An isoleucine in a loop of the bacterial YcfA-like protein, our target, is where two loops of a nanobody meet: CDR2 rests against it, while CDR3 hydrogen-bonds to its backbone. Around it lie strand residues, a loop glutamate and a helix bearing a glutamine and an aspartate. Every structure and binding verdict here comes from computation rather than experiment.

Target sequence: MKSISGKKLCKIIEKLGWQLKRVTGSHHIYTKENKEAILVIPVHGNRDLPIGTLKQIMKDANLTENDL

Starting nanobody: EVQLVESGGGLVQPGGSLRLSCAASGFSIIDIPGIGWVRRAPGKGEELVARLLPRYGFTSYADSVKGRFTISADISKNTAYLQMNSLRVEDTAVYYCAKSDTPVSIRLHSADYWGQGTLVTVSS

Here is the predicted structure of the unmutated complex.
């Protein structure tokens, strides 16, 4: 699986109903109604996320490779 | 050893206030991704009441308590708090402090560590 940038991931999850609640430094904080998880996405320009970070966010956001 | 110890529960009348404390040991509250409060009432499942992400100063609340409850932390005492105002009978529950160790996704309902709980009873 090829990683993507935090910037691209933010755009993807926003289309899936996640709402940006706060930006602290490079960390973008998202919530979604009726979801327990709070997503903290590191955004460093166009730099791809570490693959482990991406996989963890995908697990908790119920994302698959098809959503990327 | 990681521990979370809740206190401050008790019997209170509707409209009253209580402050719950969650004393943490074995880690520093400023260093964890998330800490918060979950409650369990008879006949209901678990409800995530309040969350604090200490590194980001971010808080969130269940709609059922928004405007009435406030989560905070005192880093010097390594303690989190839940200030509960305008209490209602439906707030009656055992309240648990919980923490999350997952830095990019913060979940407290299936938290890595829970305390033993403190009972809050709201009754006239």
């Amino acid at each position: 699986m090829k990683s993507i940038s935090g910037k691209k991931l933010c755009k993807i999850i926003e289309k899936l109903g996640w709402q940006l609640k706060r930006v602290t430094g490079s960390h973008h904080i998202y919530t979604k109604e009726n979801k327990e998880a709070i997503l903290v996405i590191p955004v460093h320009g166009n730099r791809d996320l570490p693959i482990g970070t991406l996989k963890q966010i995908m697990k908790d956001a119920n994302l698959t490779e098809n959503d990327l | 050893e990681v521990q979370l110890v809740e206190s401050g529960g008790g019997l209170v009348q509707p409209g009253g206030s209580l402050r719950l404390s969650c004393a943490a040991s074995g880690f520093s509250i400023i260093d964890i991704p998330g800490i918060g409060w979950v409650r369990r009432a008879p006949g209901k499942g678990e409800e995530l009441v309040a969350r604090l992400l200490p590194r980001y100063g971010f808080t969130s609340y269940a709609d059922s308590v928004k405007g009435r409850f406030t989560i905070s932390a005192d880093i010097s005492k390594n303690t989190a708090y839940l200030q509960m105002n305008s209490l209602r009978v439906e707030d009656t529950a055992v309240y648990y402090c919980a923490k999350s160790d997952t830095p990019v996704s913060i979940r407290l309902h299936s938290a890595d560590y829970w305390g033993q709980g403190t009972l809050v009873t709201v009754s006239s």

Numbering runs sequentially along each chain and follows no antibody scheme. Each round mutates the working design, the best nanobody so far.

## Round 1: Positions 51, 105 and 107

Arg51 changes to Val, Ser105 to Arg and Arg107 to Tyr. In CDR2, Arg51 touches target Ile38 and hydrogen-bonds to the backbone of target Glu36. In CDR3, Ser105 hydrogen-bonds to target Asp60, with which Arg107 forms a salt bridge.

Checked in silico, the trio looks like a wash and is set aside. Val51 and Arg105 still touch the target, but Tyr107 loses steady contact and the hydrogen bonds to Glu36 disappear. The contacts do not explain why this costs so little.

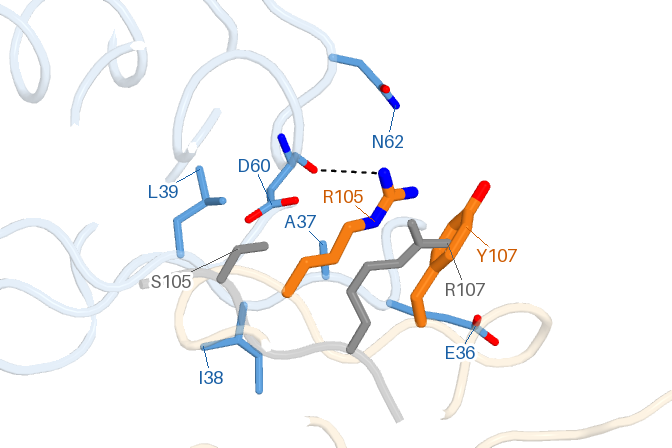
Ser105 to Arg and Arg107 to Tyr, with old side chains gray, new ones orange, and target residues including Glu36 and Asp60 blue. Each close-up shows one of several predicted models, with close polar atoms joined by dashes; only those that persist from model to model count as bonds in the text.

## Round 2: Position 105

Ser105, the hydrogen-bond partner of target Asp60, changes to Val. With this swap, the nanobody ends up with about the same predicted binding, so serine stays. Valine rests against target Ala37 and Asp60, perhaps trading a polar bond for packing of similar worth.

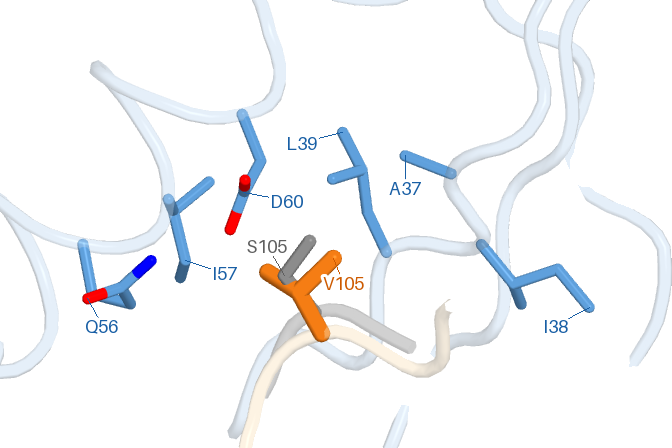
Ser105 to Val beside target Ala37, Leu39 and Asp60.

## Round 3: Position 111

Ala111, a CDR3 residue with no lasting target contact, changes to Phe. Against the working design, the computed result is better, and Phe111 is kept. It makes no stable contact either, and binder His109 lets go of target Glu36. The contacts leave the gain unexplained, though the ring may influence the shape of CDR3.

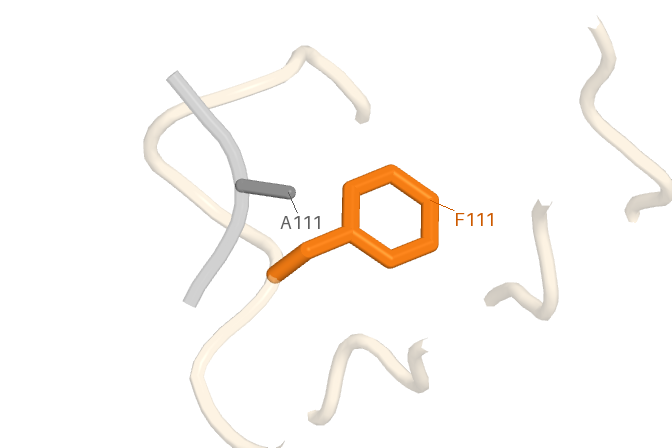
Ala111 to Phe, with no target residue near enough to draw.

## Round 4: Position 105

Ser105, still bonded to target Asp60, again changes to Val, now alongside Phe111. The binder bearing Val105 is predicted to engage the target more tightly and becomes the working design. This time valine touches target Leu39 and Asp60. Reaching the hydrophobic leucine may explain the difference from round 2: a mutation's value can depend on its background.

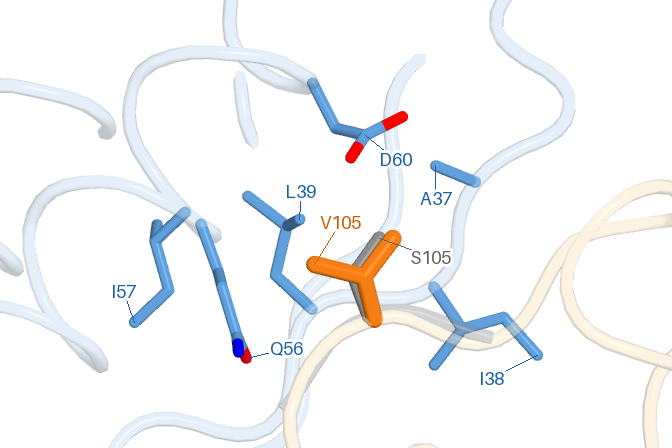
Ser105 to Val among target Leu39, Gln56 and Asp60.

## Round 5: Position 105

Val105, lying against target Leu39 and Asp60, changes to His. Predicted binding is severely impaired, and valine stays. The variant cannot be placed reliably on the target, so a poor fit for the larger, polar ring is only an inference.

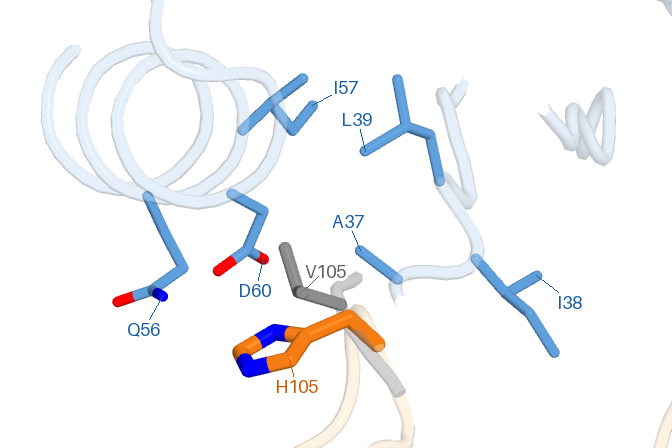
Val105 to His near target Leu39, Ile57 and Asp60.

## Round 6: Position 51

Arg51, which touches target Ile38 and bonds to the Glu36 backbone, changes to Met. This variant is a weaker predicted binder than the working design and is dropped. Methionine keeps the Ile38 contact, but its side chain cannot donate a hydrogen bond. That loss may be the cost, although Val51 shared it in round 1, where the accompanying mutations could have masked it.

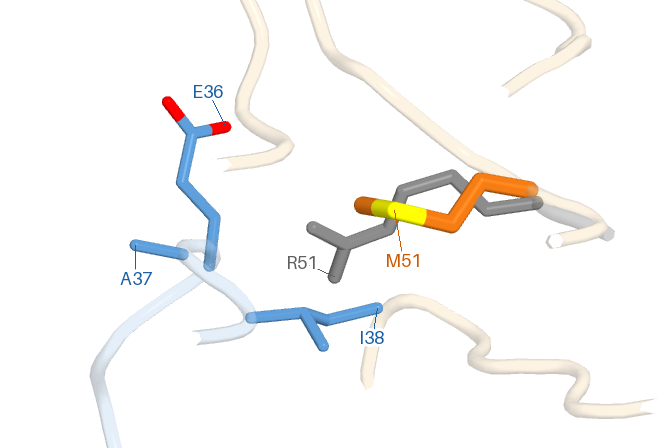
Arg51 to Met beside target Glu36, Ala37 and Ile38.

## Round 7: Positions 102 and 109

Thr102 changes to Asn and His109 to Ser. Neither original residue holds a steady target contact at this stage. Checked in silico, the pair looks like a large upgrade, and both are carried forward. Asn102 hydrogen-bonds to Gln56 on the target helix, while Ser109 stays unengaged. Amides make good partners because each can donate and accept, so the new bond is a plausible cause, but the mutations are not tested separately.

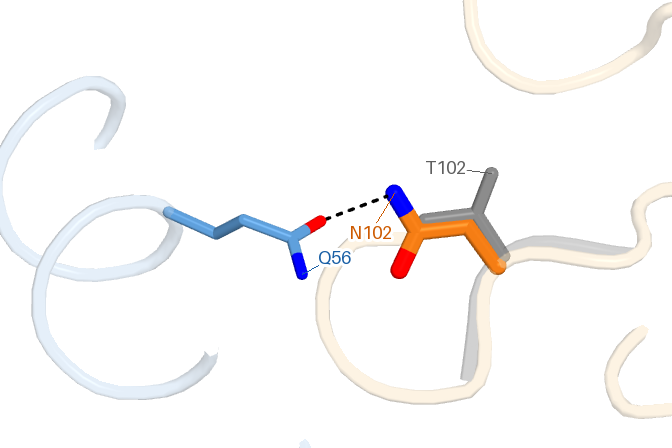
Thr102 to Asn beside target Gln56.

## Round 8: Positions 53, 55 and 102

Leu53 changes to Asp, Arg55 to Tyr and Asn102 to Tyr. Leu53 leans on target Ile38, Arg55 grazes target Thr24, and Asn102 bonds to target Gln56.

Swap in all three and the nanobody ends up a far weaker predicted binder, so none is kept. No dependable bound structure emerges. Placing a charge against isoleucine and removing the amide are both plausible penalties, but their shares are unknown.

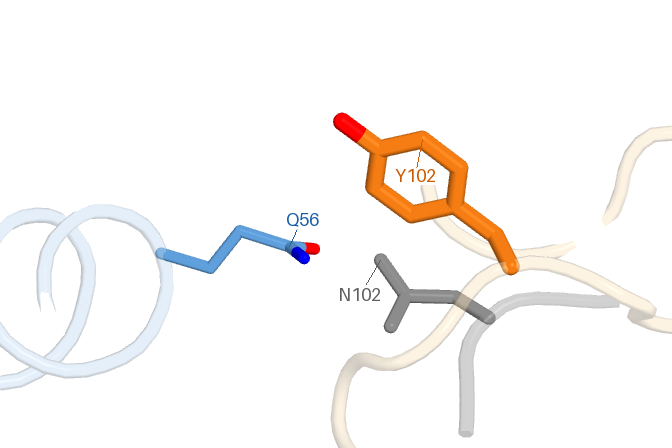
Asn102 to Tyr near target Gln56, with the variant overlaid on the earlier design's pose.

## Round 9: Position 101

Asp101, which has no persistent contact with the target, changes to Ser. The computed comparison comes out about even, and aspartate remains. Serine also finds no partner, suggesting that the interface depends little on this charge.

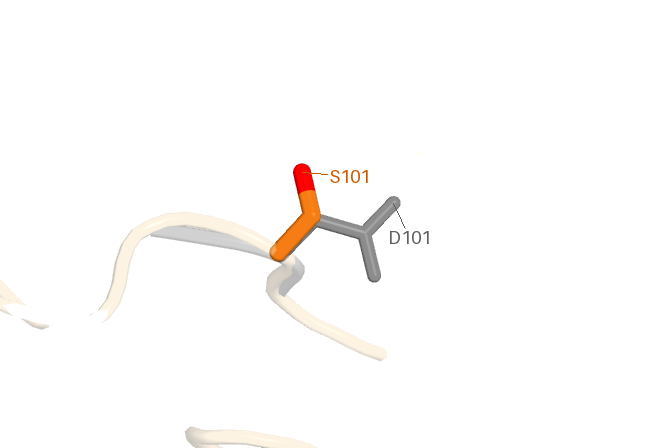
Asp101 to Ser, with no target residue within drawing range.

## Round 10: Position 105

Val105, now touching target Leu39, Gln56 and Asp60, changes to Lys. The binder bearing lysine is expected to engage the target far less tightly and is discarded. A positive charge near Asp60 might seem attractive, but no trustworthy complex is predicted. A long, charged chain may be a poor substitute for valine's compact packing.

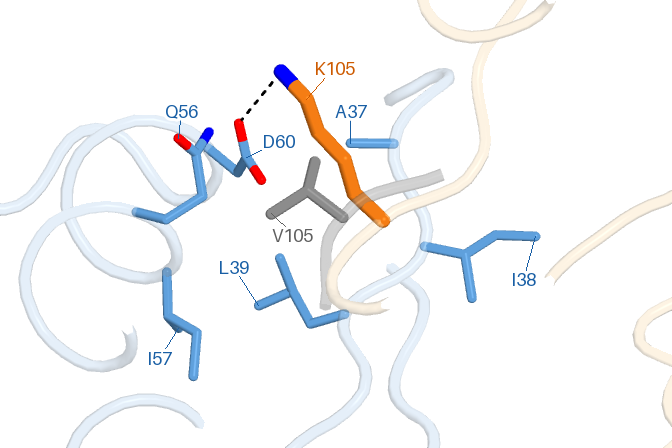
Val105 to Lys among target Leu39, Gln56 and Asp60.

## Round 11: Positions 107 and 108

Arg107 changes to Ala and Leu108 to Glu. Arg107 touches target Glu36 and Ala37 and pairs with Asp60, while the Leu108 backbone bonds to Glu36.

Modelled binding is greatly impaired, and neither mutation stays. The salt bridge vanishes, Glu108 brings negative charge close to target Glu36, and binder Asn102 loses its hydrogen bond. Both mutations probably suit this acidic patch poorly, though round 1 shows that losing the salt bridge is not always costly.

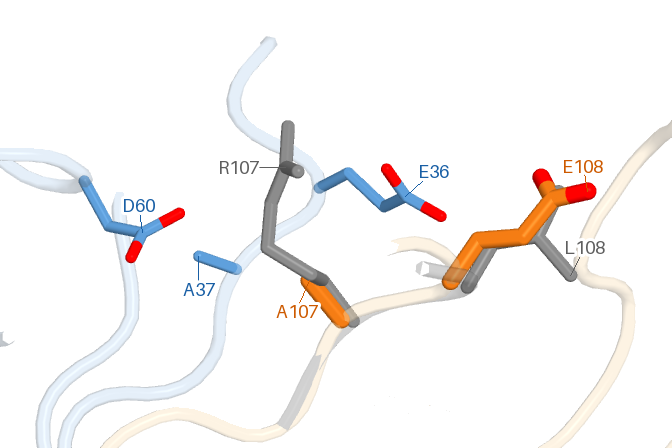
Arg107 to Ala and Leu108 to Glu near target Glu36, Ala37 and Asp60.

## Round 12: Position 53

Leu53, resting on target Ile38, changes to Thr. This variant is a much weaker predicted binder than the working design, so leucine stays. Threonine makes no sustained contact and is probably too short and polar to cover the isoleucine. That reading also fits the aspartate of round 8.

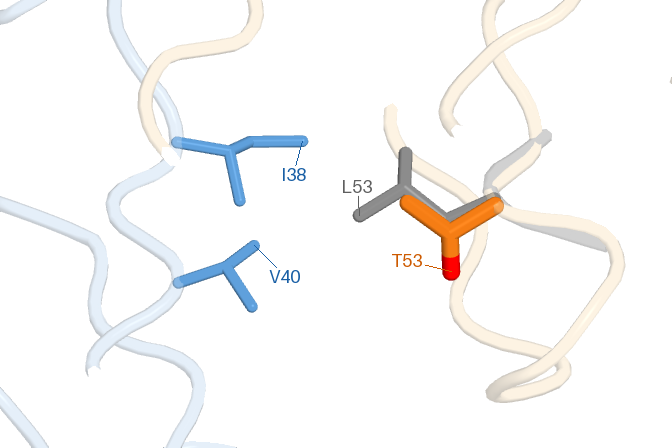
Leu53 to Thr beside target Ile38 and Val40.

## Round 13: Positions 55 and 105

Arg55, which brushes target Thr24, changes to Ser, and Val105, against target Leu39, Gln56 and Asp60, changes to Arg. Checked in silico, the pair looks like a large downgrade and is dropped.

Ser55 still brushes Thr24. Arg105 gains a salt bridge to Asp60 but leaves Leu39. Giving up valine's packing may outweigh the charge pair, whereas in round 1 arginine replaced only serine. An effect of Ser55 cannot be excluded.

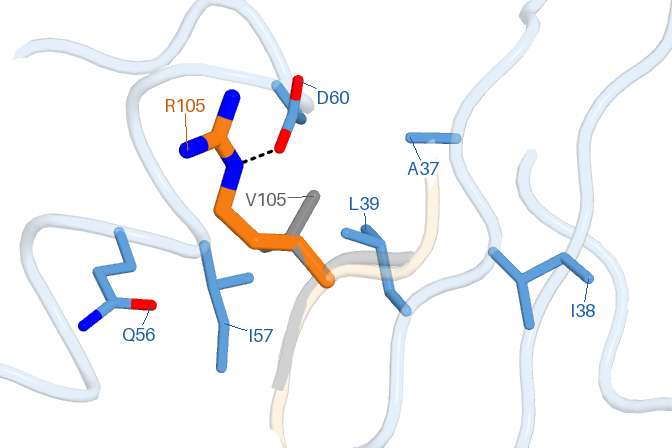
Val105 to Arg near target Leu39, Gln56 and Asp60.

## Round 14: Position 106

Ile106, whose backbone pairs with that of target Ile38, changes to Trp. With this swap, predicted binding ends up far weaker, and isoleucine stays. Tryptophan keeps the bond and adds packing against Ile38, and binder Tyr56 gains a backbone bond to target Thr24. However, binder Leu53 and Asn102 lose their partners, suggesting that the bulky ring unsettles the surrounding interface.

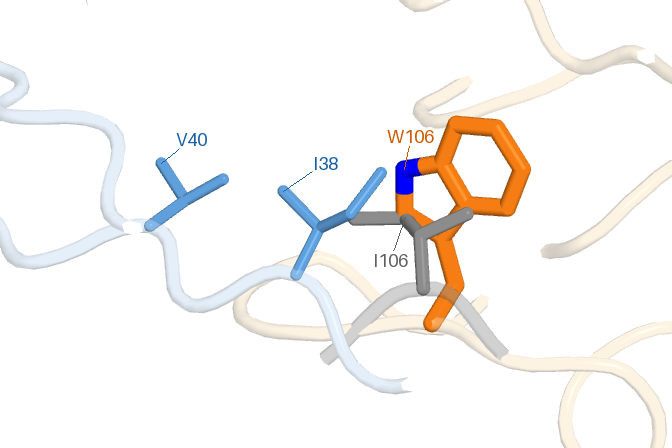
Ile106 to Trp beside target Ile38 and Val40.

## Round 15: Position 58

Phe58, spread across target Lys21, Ile29, Thr31 and Ile38, changes to Tyr. Against the working design, the computed result is roughly equivalent, and phenylalanine remains. Tyrosine retains these contacts except Thr31, so the shared aromatic ring probably does most of the work.

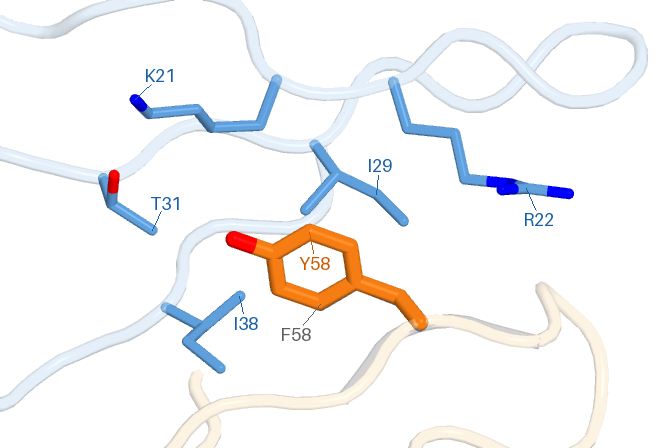
Phe58 to Tyr among target Lys21, Ile29, Thr31 and Ile38.

## Round 16: Positions 51, 56 and 108

Arg51 changes to Phe, Tyr56 to Arg and Leu108 to Ile. Arg51 and Leu108 hydrogen-bond to target Glu36. Tyr56 covers target Thr24, His27, Ile29 and Val40, and its backbone bonds to target Arg22.

The binder bearing all three is predicted to engage the target much less tightly and is set aside. Ile108 keeps its backbone bond, but Phe51 forms none. Arg56 bonds to His27 while abandoning Arg22, Ile29 and Val40, and binder Leu53 slips off target Ile38. Lost hydrophobic cover is a likely cause, though no single mutation can be blamed.

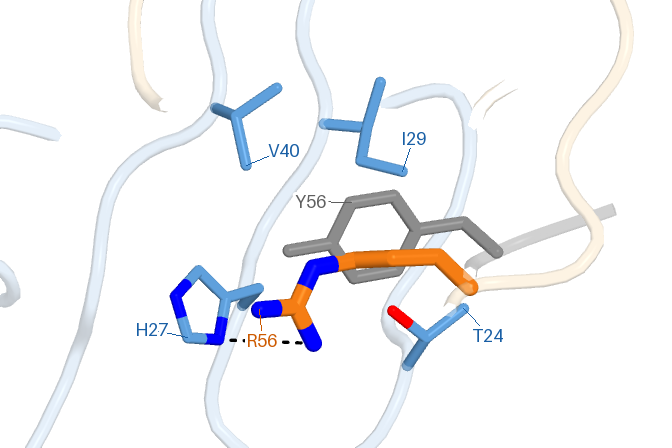
Tyr56 to Arg among target Thr24, His27, Ile29 and Val40.

## Round 17: Positions 34, 57 and 110

Gly34 changes to Ala, Gly57 to Ser and Ser110 to Thr, one in each CDR. Of the originals, only Gly57 holds a steady contact, a backbone bond to target Arg22.

Predicted binding is improved, and all three are kept. Ser57 merely grazes Arg22 and the others remain unengaged, so contacts do not explain the gain. Replacing glycines may reduce loop flexibility.

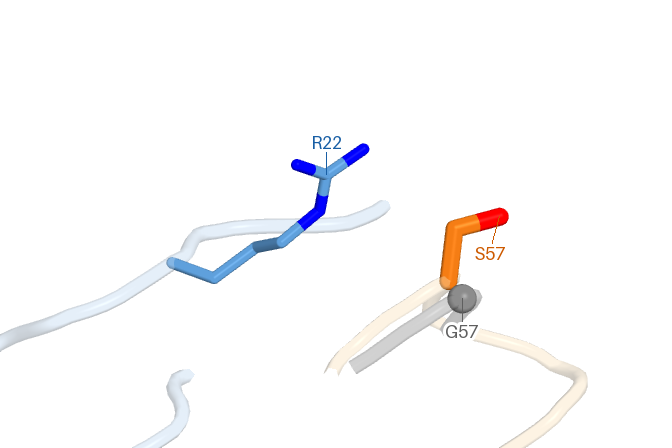
Gly57 to Ser beside target Arg22.

## What the predictions favor

The best design overall comes from round 17 and is predicted to bind far better than the start, with a confidently modelled interface. It carries Ala34, Ser57, Asn102, Val105, Ser109, Thr110 and Phe111.

Final nanobody: EVQLVESGGGLVQPGGSLRLSCAASGFSIIDIPAIGWVRRAPGKGEELVARLLPRYSFTSYADSVKGRFTISADISKNTAYLQMNSLRVEDTAVYYCAKSDNPVVIRLSTFDYWGQGTLVTVSS

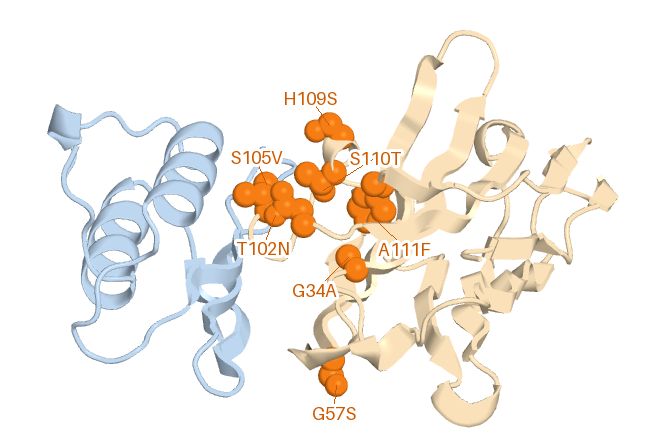
The whole final complex, with the target pale blue, the binder pale orange and side chains that differ from the start as orange spheres.

In CDR2, the predictions favor hydrophobic cover for the target's Ile29, Ile38 and Val40: leucine at binder position 53, tyrosine at 56, and phenylalanine or tyrosine at 58. Arg51 adds a hydrogen bond to the target loop.

In CDR3, they favor Val104 and Ile106, whose backbones pair with target Val40 and Ile38, with a compact valine between them. Polar partners serve the target helix, Asn102 meeting its Gln56 and Arg107 its Asp60. Positions without direct contact, such as 111, can matter too.

The predictions disfavor replacing Val105 with large polar or charged residues, shortening Leu53 to a polar one, or enlarging Ile106 to tryptophan. Combined mutations also caution against arginine at binder position 56 and negative charge beside target Glu36. A new contact is expected to help little when it displaces packing already in place.